Design review: an antibody Fv against the metal-binding region of a copper-exporting ATPase

The target was the putative copper-exporting P-type ATPase A from Methanosarcinaceae, possibly a single domain of it. The binder was an antibody Fv, written here as HC for the heavy-chain variable domain and LC for the light. Both the structures and the binding effects in this document were computed, not measured. Residues are numbered sequentially along each chain as shown.

Target sequence: MTQEIININGMMCGHCQATVEKAIKAVKGVKNVKVDLEKKQAAVEYDDAATDMSKIKKAVTDAGYEVVV

Starting binder, HC then LC: VH: EVQLVESGGGLVQPGGSLRLSCAASGFTRPIPIMHWVRQAPGKGLEWVASIHLRVGLIYYADSVKGRFTISADTSKNTAYLQMNSLRAEDTAVYYCARWGGDPSNNELEIYWGQGTLVTVSS VL: DIQMTQSPSSLSASVGDRVTITCRASQSVRTRLAWYQQKPGKAPKLLIYSASTLQSGVPSRFSGSRSGTDFTLTISSLQPEDFATYYCQQYWDLPLTFGQGTKVEIK

A model of the two together, with the target as the first chain:
């Protein structure tokens, strides 16, 4: 299991938080996700045999939020 | 220029239905969430429903669950609120609202429509 | 649900007065709190977001502050155009909730 932090812009409210959590959790191989609106971060736990950060970051940008490099 | 325009309000009997529309224009990079907020005459503001325009995640206030349906047609930049089984306590001005601005430079704005009046009376 | 308790419910003031309106959240909303001004027949207008950030185009006589779950809107010198109803709103958690409003009337 791999654990990573993603920095995300554009999350304004609890609906944004719920959306990003849903989008990341829907990626096959993701085990856990926790969004912190104040830190502008998502903490993600995933199986790196099943997925990678590129797919997880794509789920965030597809939902309409910006991933910070 | 950013605009939100509601339509579809009117007078309806209890148990009746109305469909509200919120047409959006002029947004460049909006936060992809649309809200409906209502205000009964002489009362405060109450959130009704929200939809995430890309993911389709929807939330409703408990007072309207099962009776109201929020939806969107992104090709027309329009959100809808289908209101069924209307009650007297649903009488209000209904606003649509959307966050906008440029998140890359931390400029934020919330845009409101003008409101559309729904009156539920026998 | 996070309840927003706003006080006072109304006040009377004269042009030039300092006006203070308070809003208390029933649990932490961090800084995800907005202040709106609403005039009769009009949609709410955003004054302050993130508890203390003044919206572009809003006069500098408006300010917001936070102490824990207590939030304050201050108008340093009331102007004729400031007679309106003011609402706080939290956007930290669902359901989104508003204070009941404070009507500022001319004395």
């Amino acid at each position: 299991m791999t654990q990573e932090i993603i920095n995300i812009n554009g999350m304004m409210c609890g609906h944004c938080q719920a959306t990003v959590e849903k989008a990341i959790k829907a990626v096959k191989g993701v085990k856990n996700v926790k969004v912190d609106l104040e830190k502008k971060q998502a903490a993600v736990e995933y199986d790196d045999a099943a997925t990678d950060m590129s797919k997880i970051k794509k789920a965030v940008t597809d939902a309409g939020y910006e991933v910070v490099v | 220029e950013v605009q939100l325009v509601e339509s579809g309000g009117g007078l309806v009997q209890p148990g009746g239905s109305l469909r509200l529309s919120c047409a959006a224009s002029g947004f460049t990079r909006p936060i992809p969430i649309m809200h409906w907020v209502r205000q009964a005459p002489g009362k405060g503001l109450e959130w009704v429903a929200s939809i995430h325009l890309r993911v389709g995640l929807i939330y409703y206030a408990d007072s309207v669950k099962g009776r109201f349906t929020i939806s969107a047609d992104t090709s027309k930049n329009t959100a809808y609120l289908q209101m069924n089984s209307l009650r007297a306590e649903d009488t209000a001005v209904y606003y649509c609202a959307r966050w906008g601005g440029d998140p890359s430079n931390n400029e934020l704005e919330i845009y409101w429509g003008q409101g559309t009046l729904v009156t539920v009376s026998s | 649900d996070i309840q927003m308790t706003q006080s006072p419910s109304s006040l009377s003031a004269s042009v030039g007065d300092r006006v203070t309106i308070t809003c208390r959240a029933s649990q932490s909303v961090r800084t995800r709190l907005a202040w709106y001004q609403q005039k009769p027949g009009k949609a709410p207008k955003l004054l302050i977001y993130s508890a203390s950030t003044l919206q572009s185009g809003v006069p500098s006589r408006f300010s917001g502050s936070r102490s824990g779950t207590d939030f304050t809107l201050t108008i340093s010198s009331l102007q004729p155009e400031d007679f309106a109803t003011y609402y706080c709103q939290q956007y930290w958690d669902l359901p989104l909730t508003f204070g009941q409003g404070t009507k500022v009337e001319i004395k």

The site centered on the target's Cys13-Gly14-His15-Cys16 stretch, a copper-binding motif in proteins of this family. Around it lay the Asn9 to Met12 loop, helix residues Ala18 and Thr19, an acidic edge at Leu37 and Glu38, and a second patch running from Asp62 to Glu66. In the starting model, HC covered the helix and the second patch: His52 in CDR-H2 bonded to target Ala63 and Tyr65, and Leu57 lay over His15, Ala18 and Thr19. LC covered the motif and the acidic edge, with Arg30 and Arg32 in CDR-L1 near Glu38, and Tyr91, Trp92 and Leu94 in CDR-L3 around Gly14. This design was the first parent sequence, and each variant below was compared with the parent sequence of its moment.

If HC p.Arg54Glu is engineered into this binder, the target is predicted to find it a much looser partner. In the parent sequence, Arg54 of CDR-H2 rested against target Ala63 and Gly64. With Glu54, no interface could be modelled with confidence. A likely reason is that an acidic side chain sat poorly near the target's own acidic Asp62. The parent sequence was kept.

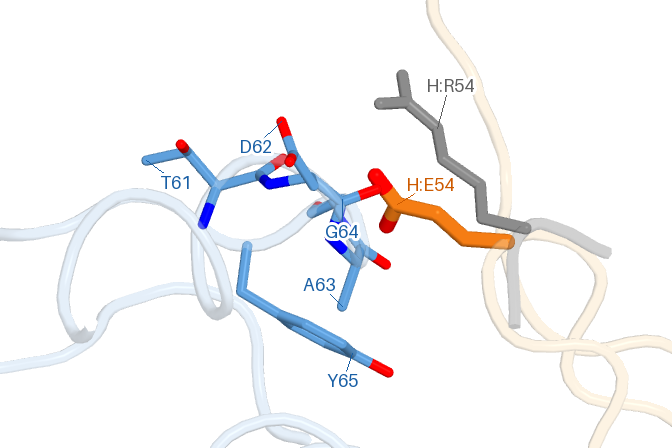
Close-up of HC p.Arg54Glu laid onto the earlier design's pose, with the old side chain gray, the new one orange and target residues Thr61, Asp62, Ala63, Gly64 and Tyr65 blue. Here and below, any dashes link polar atoms that lie close in one sampled model; the text goes by what most predictions agree on, which may be fewer bonds.

Swapping in HC p.His52Asp + HC p.Val55Thr + LC p.Arg32Met was expected to leave the binder a weaker binder of the target. His52 had touched target Thr19, Ala63 and Tyr65, with hydrogen bonds to the last two; Val55 had covered Thr19 and Ala63; LC Arg32 had formed a salt bridge with Glu38 and hydrogen bonds to the backbone of Met12 and Leu37. None of the three replacements had a reliable modelled position, and the variant could not say which substitution mattered most. The parent sequence stayed.

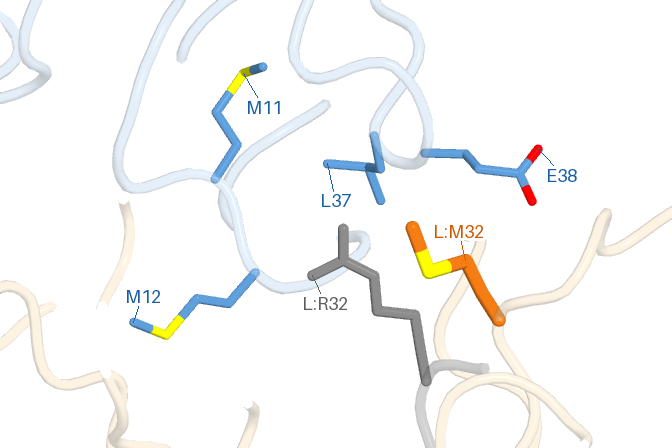
Close-up of LC p.Arg32Met, with target residues Met11, Met12, Leu37 and Glu38.

Scored HC p.His52Asp. Verdict, as computed: a large loss. This isolated one substitution from the previous variant. His52 had both bonded to and lain against the second patch, and Asp52 gave no dependable pose. Asp is smaller and acidic, so it probably could not replace the histidine's combination of contact area and hydrogen bonding. Curiously, the single substitution ranked lower against the parent sequence than the triple had, which the contacts do not explain. The parent sequence was unchanged.

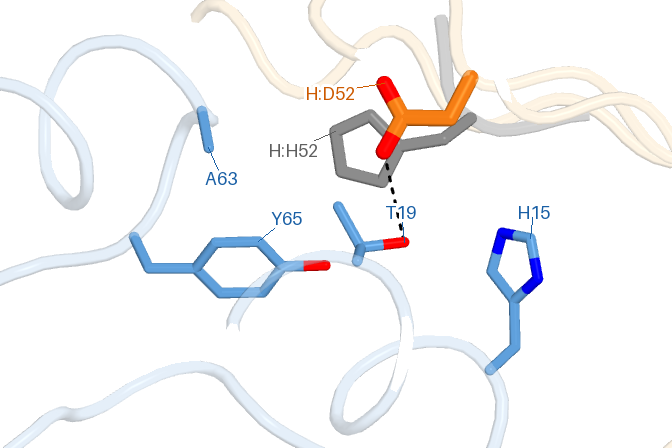
Close-up of HC p.His52Asp, with target residues His15, Thr19, Ala63 and Tyr65.

Probably, HC p.Arg54Ile + LC p.Arg32Leu + LC p.Tyr91Glu leaves the binder binding the target much more tightly. Ile54 kept contact with target Ala63 but not Gly64. Leu32 gave up the arginine's salt bridge and hydrogen bonds, yet lay against both Leu37 and Glu38. Glu91 still touched Cys13 and kept its backbone hydrogen bond with Gly14, while losing Met12. Elsewhere, HC Ser50 gained a hydrogen bond to His15 and the LC Thr31 backbone one to Glu38, while LC Trp92 lost its backbone bond with Gly14. Greasy side chains at HC 54 and LC 32 may have suited the nonpolar surface there, but the gain belonged to the three together. This variant became the parent sequence.

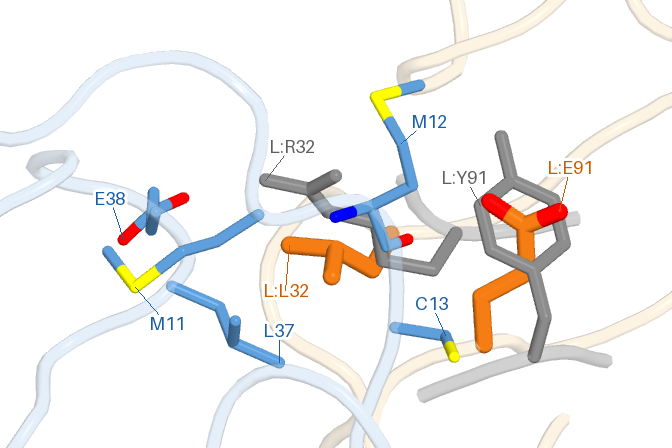
Close-up of LC p.Arg32Leu and LC p.Tyr91Glu, with target residues Met11, Met12, Cys13, Leu37 and Glu38.

The interaction made by the HC p.Ile58Glu + HC p.Leu108Ile + LC p.Arg30His variant was predicted to lose a great deal of strength against the parent sequence. Ile58 had made only slight contact with target His15, Leu108 of CDR-H3 had covered Met12, and LC Arg30 had lain along Glu38. None of the new side chains could be placed confidently. Histidine carries less positive charge than arginine at neutral pH, which may have weakened the pairing with Glu38, but the three effects could not be separated. The parent sequence stood.

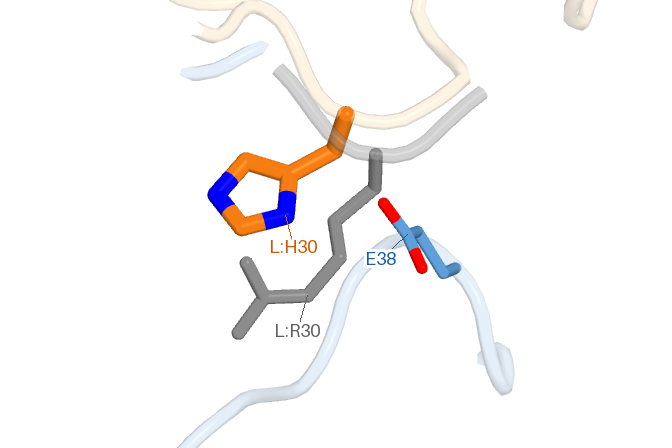
Close-up of LC p.Arg30His, with target residue Glu38.

I'd call HC p.His52Asp + HC p.Val55Leu + LC p.Glu91Tyr a clear loser for binding the target, going by the model. His52 still bonded to target Ala63 and Tyr65 in the parent sequence, Val55 still covered Thr19 and Ala63, and LC Glu91 touched Cys13. All of that became uncertain. Asp52 had already been predicted to be costly alone, so this variant said little about Leu55 or the return to Tyr91. The parent sequence was retained.

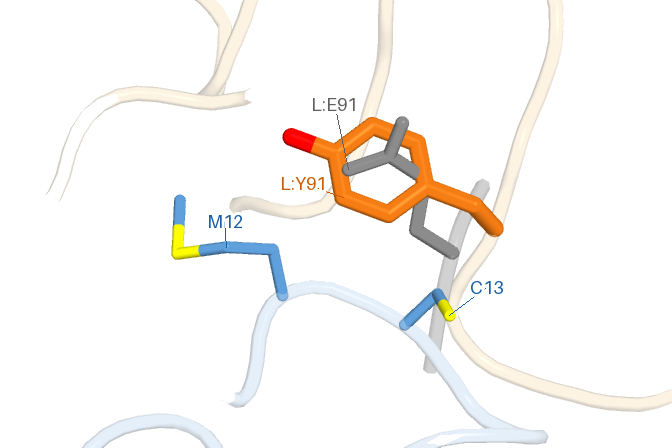
Close-up of LC p.Glu91Tyr, with target residues Met12 and Cys13.

If HC p.Ile58Leu + HC p.Asp102Asn + LC p.Leu94Val is engineered into this binder, the target is expected to find it a far looser partner. Ile58 had little contact to lose, and Asp102 of CDR-H3 sat near target Glu66, a like charge that Asn would have removed. LC Leu94 had rested on Gly14 and His15; valine is shorter and may have filled that space less well. No confident interface emerged, and the cause stayed shared. The parent sequence did not change.

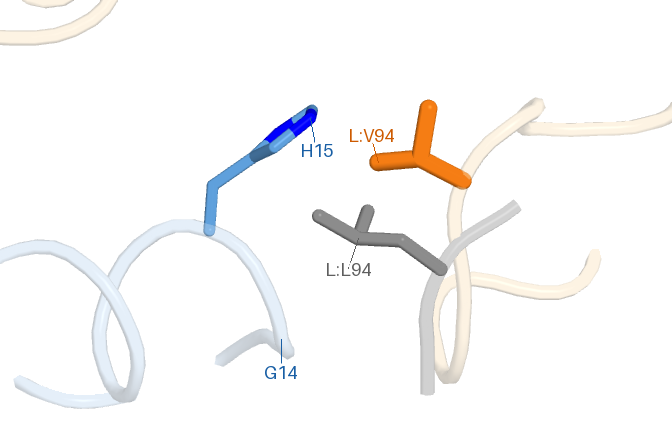
Close-up of LC p.Leu94Val, with target residues Gly14 and His15.

Swapping in HC p.Pro32Leu + LC p.Thr31Asn + LC p.Leu32Asn was predicted to leave the binder a much weaker binder of the target. HC Pro32 had lain against target Tyr65. LC Thr31 had bonded to Glu38 through both backbone and side chain, and LC Leu32 had covered Leu37 and Glu38. The model lost its certainty about all three positions. Polar Asn32 was probably a poor substitute for leucine beside Leu37, though its share of the loss is unknown. The parent sequence carried on.

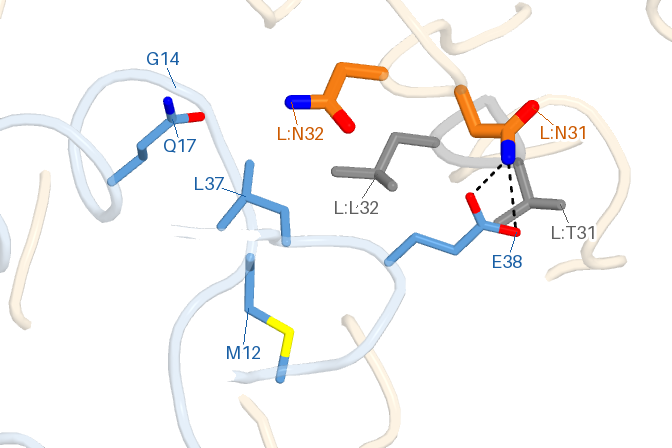
Close-up of LC p.Leu32Asn and LC p.Thr31Asn, with target residues Met12, Gly14, Gln17, Leu37 and Glu38.

Scored HC p.Glu109Asp. Verdict, as computed: a large loss. Glu109, in CDR-H3, had no steady contact with the target, and aspartate keeps the same charge on a shorter side chain. The modelled interface nevertheless became unreliable. The contacts do not explain this; an effect on the loop's own shape is possible but was not shown. The parent sequence remained.

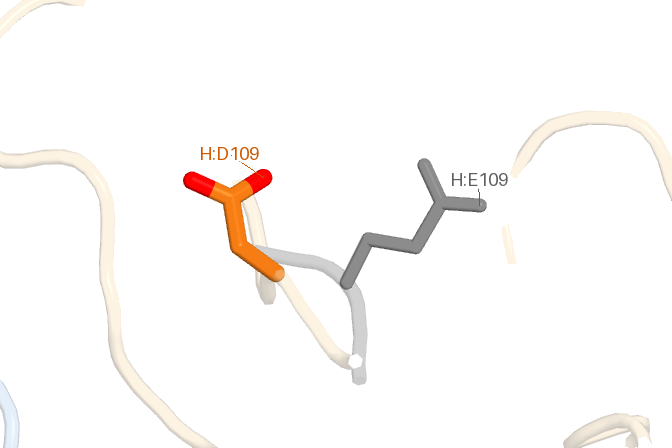
Close-up of HC p.Glu109Asp laid onto the earlier design's pose, with no target residue close enough to be drawn.

Probably, LC p.Arg30Glu leaves the binder binding the target much less tightly. Arg30 had lain along target Glu38, and Glu30 had no dependable pose. Placing a negative charge opposite another offers a simple likely reason: repulsion where there had been attraction. As a single substitution, this was cleaner evidence about the position than the earlier histidine variant. The parent sequence was kept.

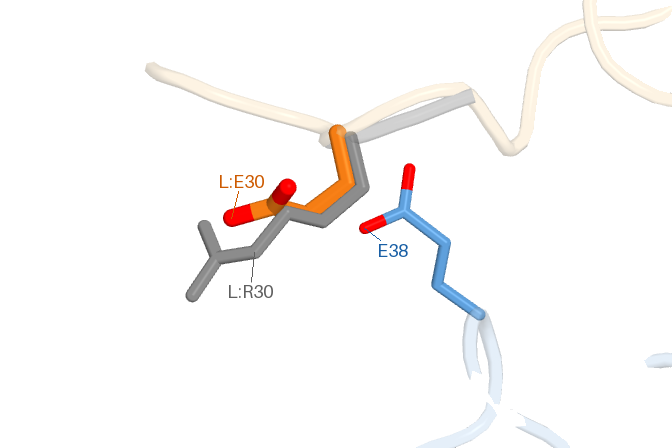
Close-up of LC p.Arg30Glu laid onto the earlier design's pose, with target residue Glu38.

The interaction made by the HC p.His35Tyr + HC p.Ser104Asn + HC p.Asn106Asp variant was predicted to gain strength over the parent sequence. His35 had only grazed target Cys13, whereas Tyr35 lay firmly against it. Ser104 had been marginal near Asn9 and Glu66; Asn104 hydrogen-bonded to both. Position 106 had no steady contact before or after. The larger aromatic ring and the added polar group plausibly helped, but neither was tested alone. This variant became the parent sequence.

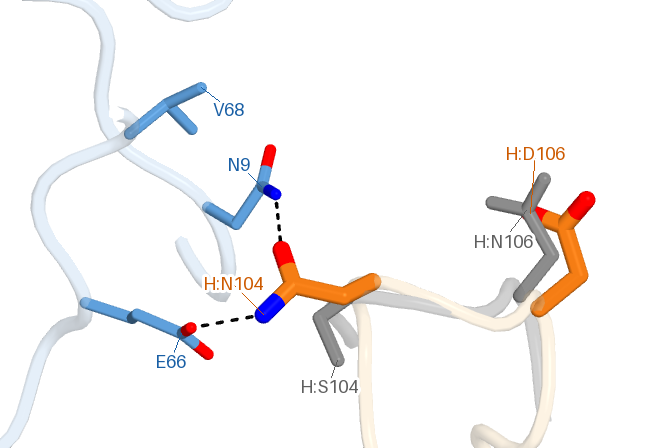
Close-up of HC p.Ser104Asn and HC p.Asn106Asp, with target residues Asn9, Glu66 and Val68.

I'd call HC p.Pro32Ala + HC p.Leu57Phe + LC p.Leu94Asn a heavy loser for binding the target, by prediction. The binder settled into a different pose. Ala32 only grazed target Met12 instead of covering Tyr65. Phe57 lost the backbone hydrogen bond to His15 and the contacts with His15, Ala18 and Thr19, leaving a faint touch at Asp62 and Ala63. LC Asn94 hydrogen-bonded to His15 but no longer lay against Gly14. The bulk of Phe57 may have been hard to fit, though no single culprit was isolated. The parent sequence stayed.

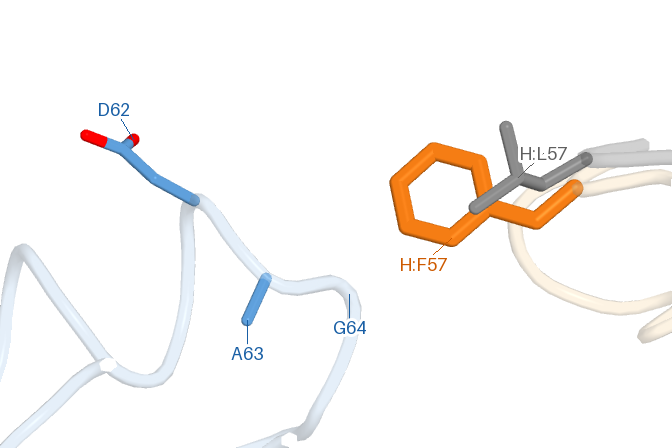
Close-up of HC p.Leu57Phe with the old binder laid onto the new pose, and target residues Asp62, Ala63 and Gly64.

If LC p.Leu94Phe is engineered into this binder, the target is predicted to find it a much looser partner. Phe94 still lay against target Gly14 and His15, and LC Tyr49 even gained contact with Met12. The contact list therefore does not explain the loss; a rigid aromatic ring may simply have fitted less comfortably than leucine. The parent sequence was unchanged.

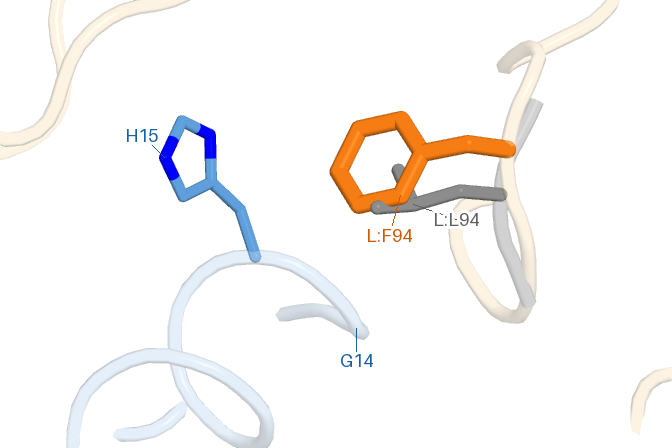
Close-up of LC p.Leu94Phe, with target residues Gly14 and His15.

Swapping in HC p.Tyr35Glu + HC p.Leu108Asp + LC p.Leu32Tyr was expected to leave the binder a far weaker binder of the target. Tyr35 had covered target Cys13, Leu108 had covered Met12, and LC Leu32 had lain on Leu37 and Glu38. No replacement had a trustworthy position. Acidic Asp108 was probably ill suited to the nonpolar side chain of Met12, but the loss was a joint one. The parent sequence held.

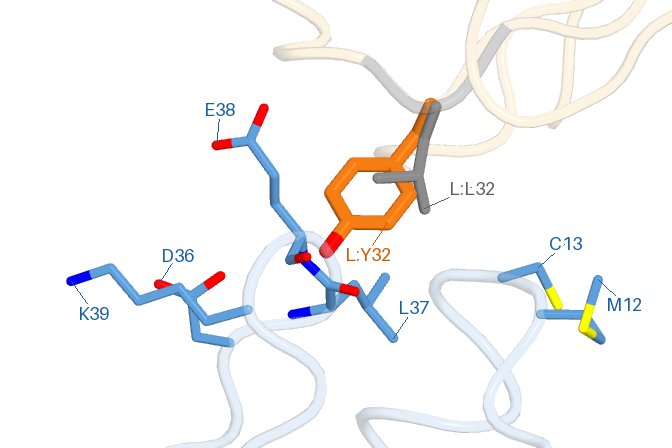
Close-up of LC p.Leu32Tyr laid onto the earlier design's pose, with target residues Met12, Cys13, Asp36, Leu37, Glu38 and Lys39.

Scored HC p.Pro32Ala + HC p.Trp99Phe + HC p.Asp102Gln. Verdict, as computed: a large loss. Ala32 barely reached target Tyr65, while Phe99 still covered Met12 as Trp99 had. Gln102 removed the like charge near Glu66 without making a steady contact. HC Ile31 also lost Gly10 and Met12, and Tyr35 lost Cys13. The smaller side chains at 32 and 99 may have loosened the surrounding fit, though the variant could not divide the blame. The parent sequence was retained.

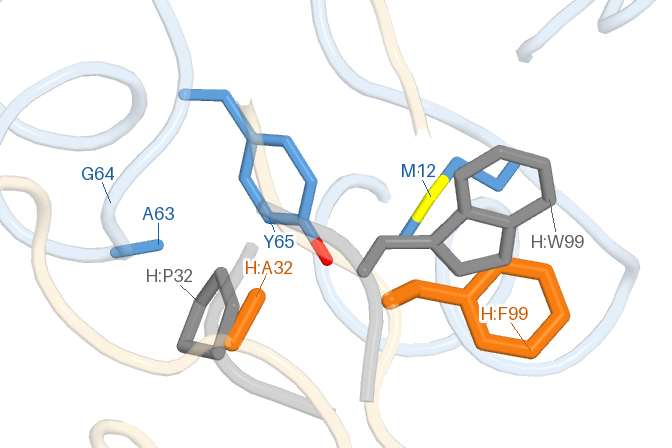
Close-up of HC p.Pro32Ala and HC p.Trp99Phe, with target residues Met12, Ala63, Gly64 and Tyr65.

Probably, HC p.Ile33Trp + HC p.Ile58Thr + LC p.Arg30His leaves the binder binding the target much less tightly. Ile33 had covered target His15 and Cys16, Ile58 had touched His15 lightly, and LC Arg30 had held a salt bridge with Glu38. The interface could no longer be placed with confidence. Trp33 is much bulkier than isoleucine and may have crowded the motif, but the three substitutions were never separated. The parent sequence stood.

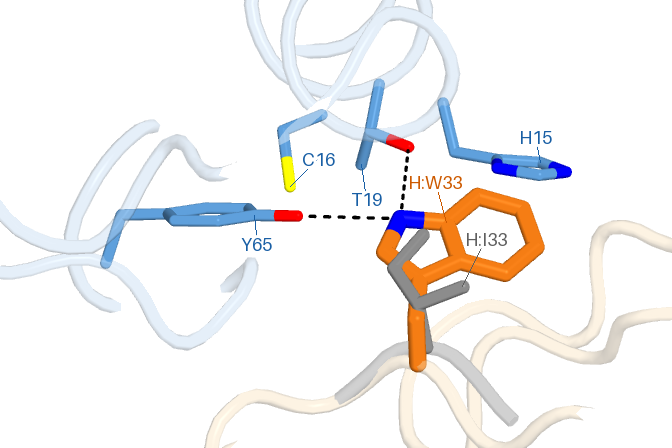
Close-up of HC p.Ile33Trp, with target residues His15, Cys16, Thr19 and Tyr65.

The interaction made by the LC p.Leu94Met variant was predicted to gain strength over the parent sequence. Met94 lay against the same target residues, Gly14 and His15, as Leu94 had. The contacts do not account for the gain; methionine's longer, flexible side chain may have settled there more easily. This variant was carried forward.

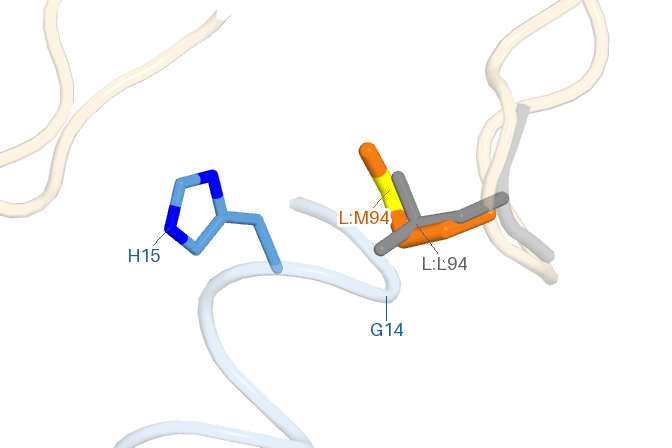
Close-up of LC p.Leu94Met, with target residues Gly14 and His15.

That last variant was the overall best, ranked far above the starting binder by prediction, with a confidently modelled interface. It combined HC p.Arg54Ile, p.His35Tyr, p.Ser104Asn and p.Asn106Asp with LC p.Arg32Leu, p.Tyr91Glu and p.Leu94Met.

Final binder, HC then LC: VH: EVQLVESGGGLVQPGGSLRLSCAASGFTRPIPIMYWVRQAPGKGLEWVASIHLIVGLIYYADSVKGRFTISADTSKNTAYLQMNSLRAEDTAVYYCARWGGDPNNDELEIYWGQGTLVTVSS VL: DIQMTQSPSSLSASVGDRVTITCRASQSVRTLLAWYQQKPGKAPKLLIYSASTLQSGVPSRFSGSRSGTDFTLTISSLQPEDFATYYCQQEWDMPLTFGQGTKVEIK

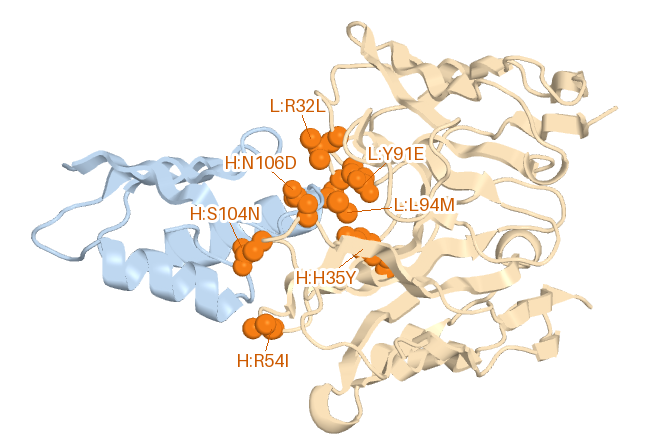
The whole final complex, with the target pale blue, the binder pale orange and the side chains that differ from the start shown as orange spheres.

For this target, the predictions favored a binder that closes over the motif with nonpolar side chains and saves its polar ones for defined partners. The firmest lessons came from single substitutions. HC 52 favored histidine, bonded to target Ala63 and Tyr65, over aspartate. HC 54 disfavored glutamate, while isoleucine there belonged to a strongly favored variant. LC 30 favored arginine facing Glu38 over glutamate; histidine appeared only in losing combinations. LC 94 favored methionine over leucine, and leucine over phenylalanine, so similar contacts did not guarantee a similar result. HC 109 favored glutamate over aspartate despite touching nothing on the target.

Other lessons were shared among substitutions and deserve more doubt. Leucine at LC 32 and glutamate at LC 91 arrived together in a favored variant, as did tyrosine at HC 35 and asparagine at HC 104 in another. Every change tried from HC Pro32, Ile33, Leu57, Trp99 and Leu108, which cover Tyr65, the motif, the helix and Met12, fell within a losing combination, so keeping them is the cautious choice. What the predictions most clearly warned against was new acidic side chains at HC 52, HC 54 and LC 30. Acid was not excluded everywhere, since Glu91 sat in the best design. Removing the like charge at HC Asp102 never appeared in a favored variant, though it was never tested alone.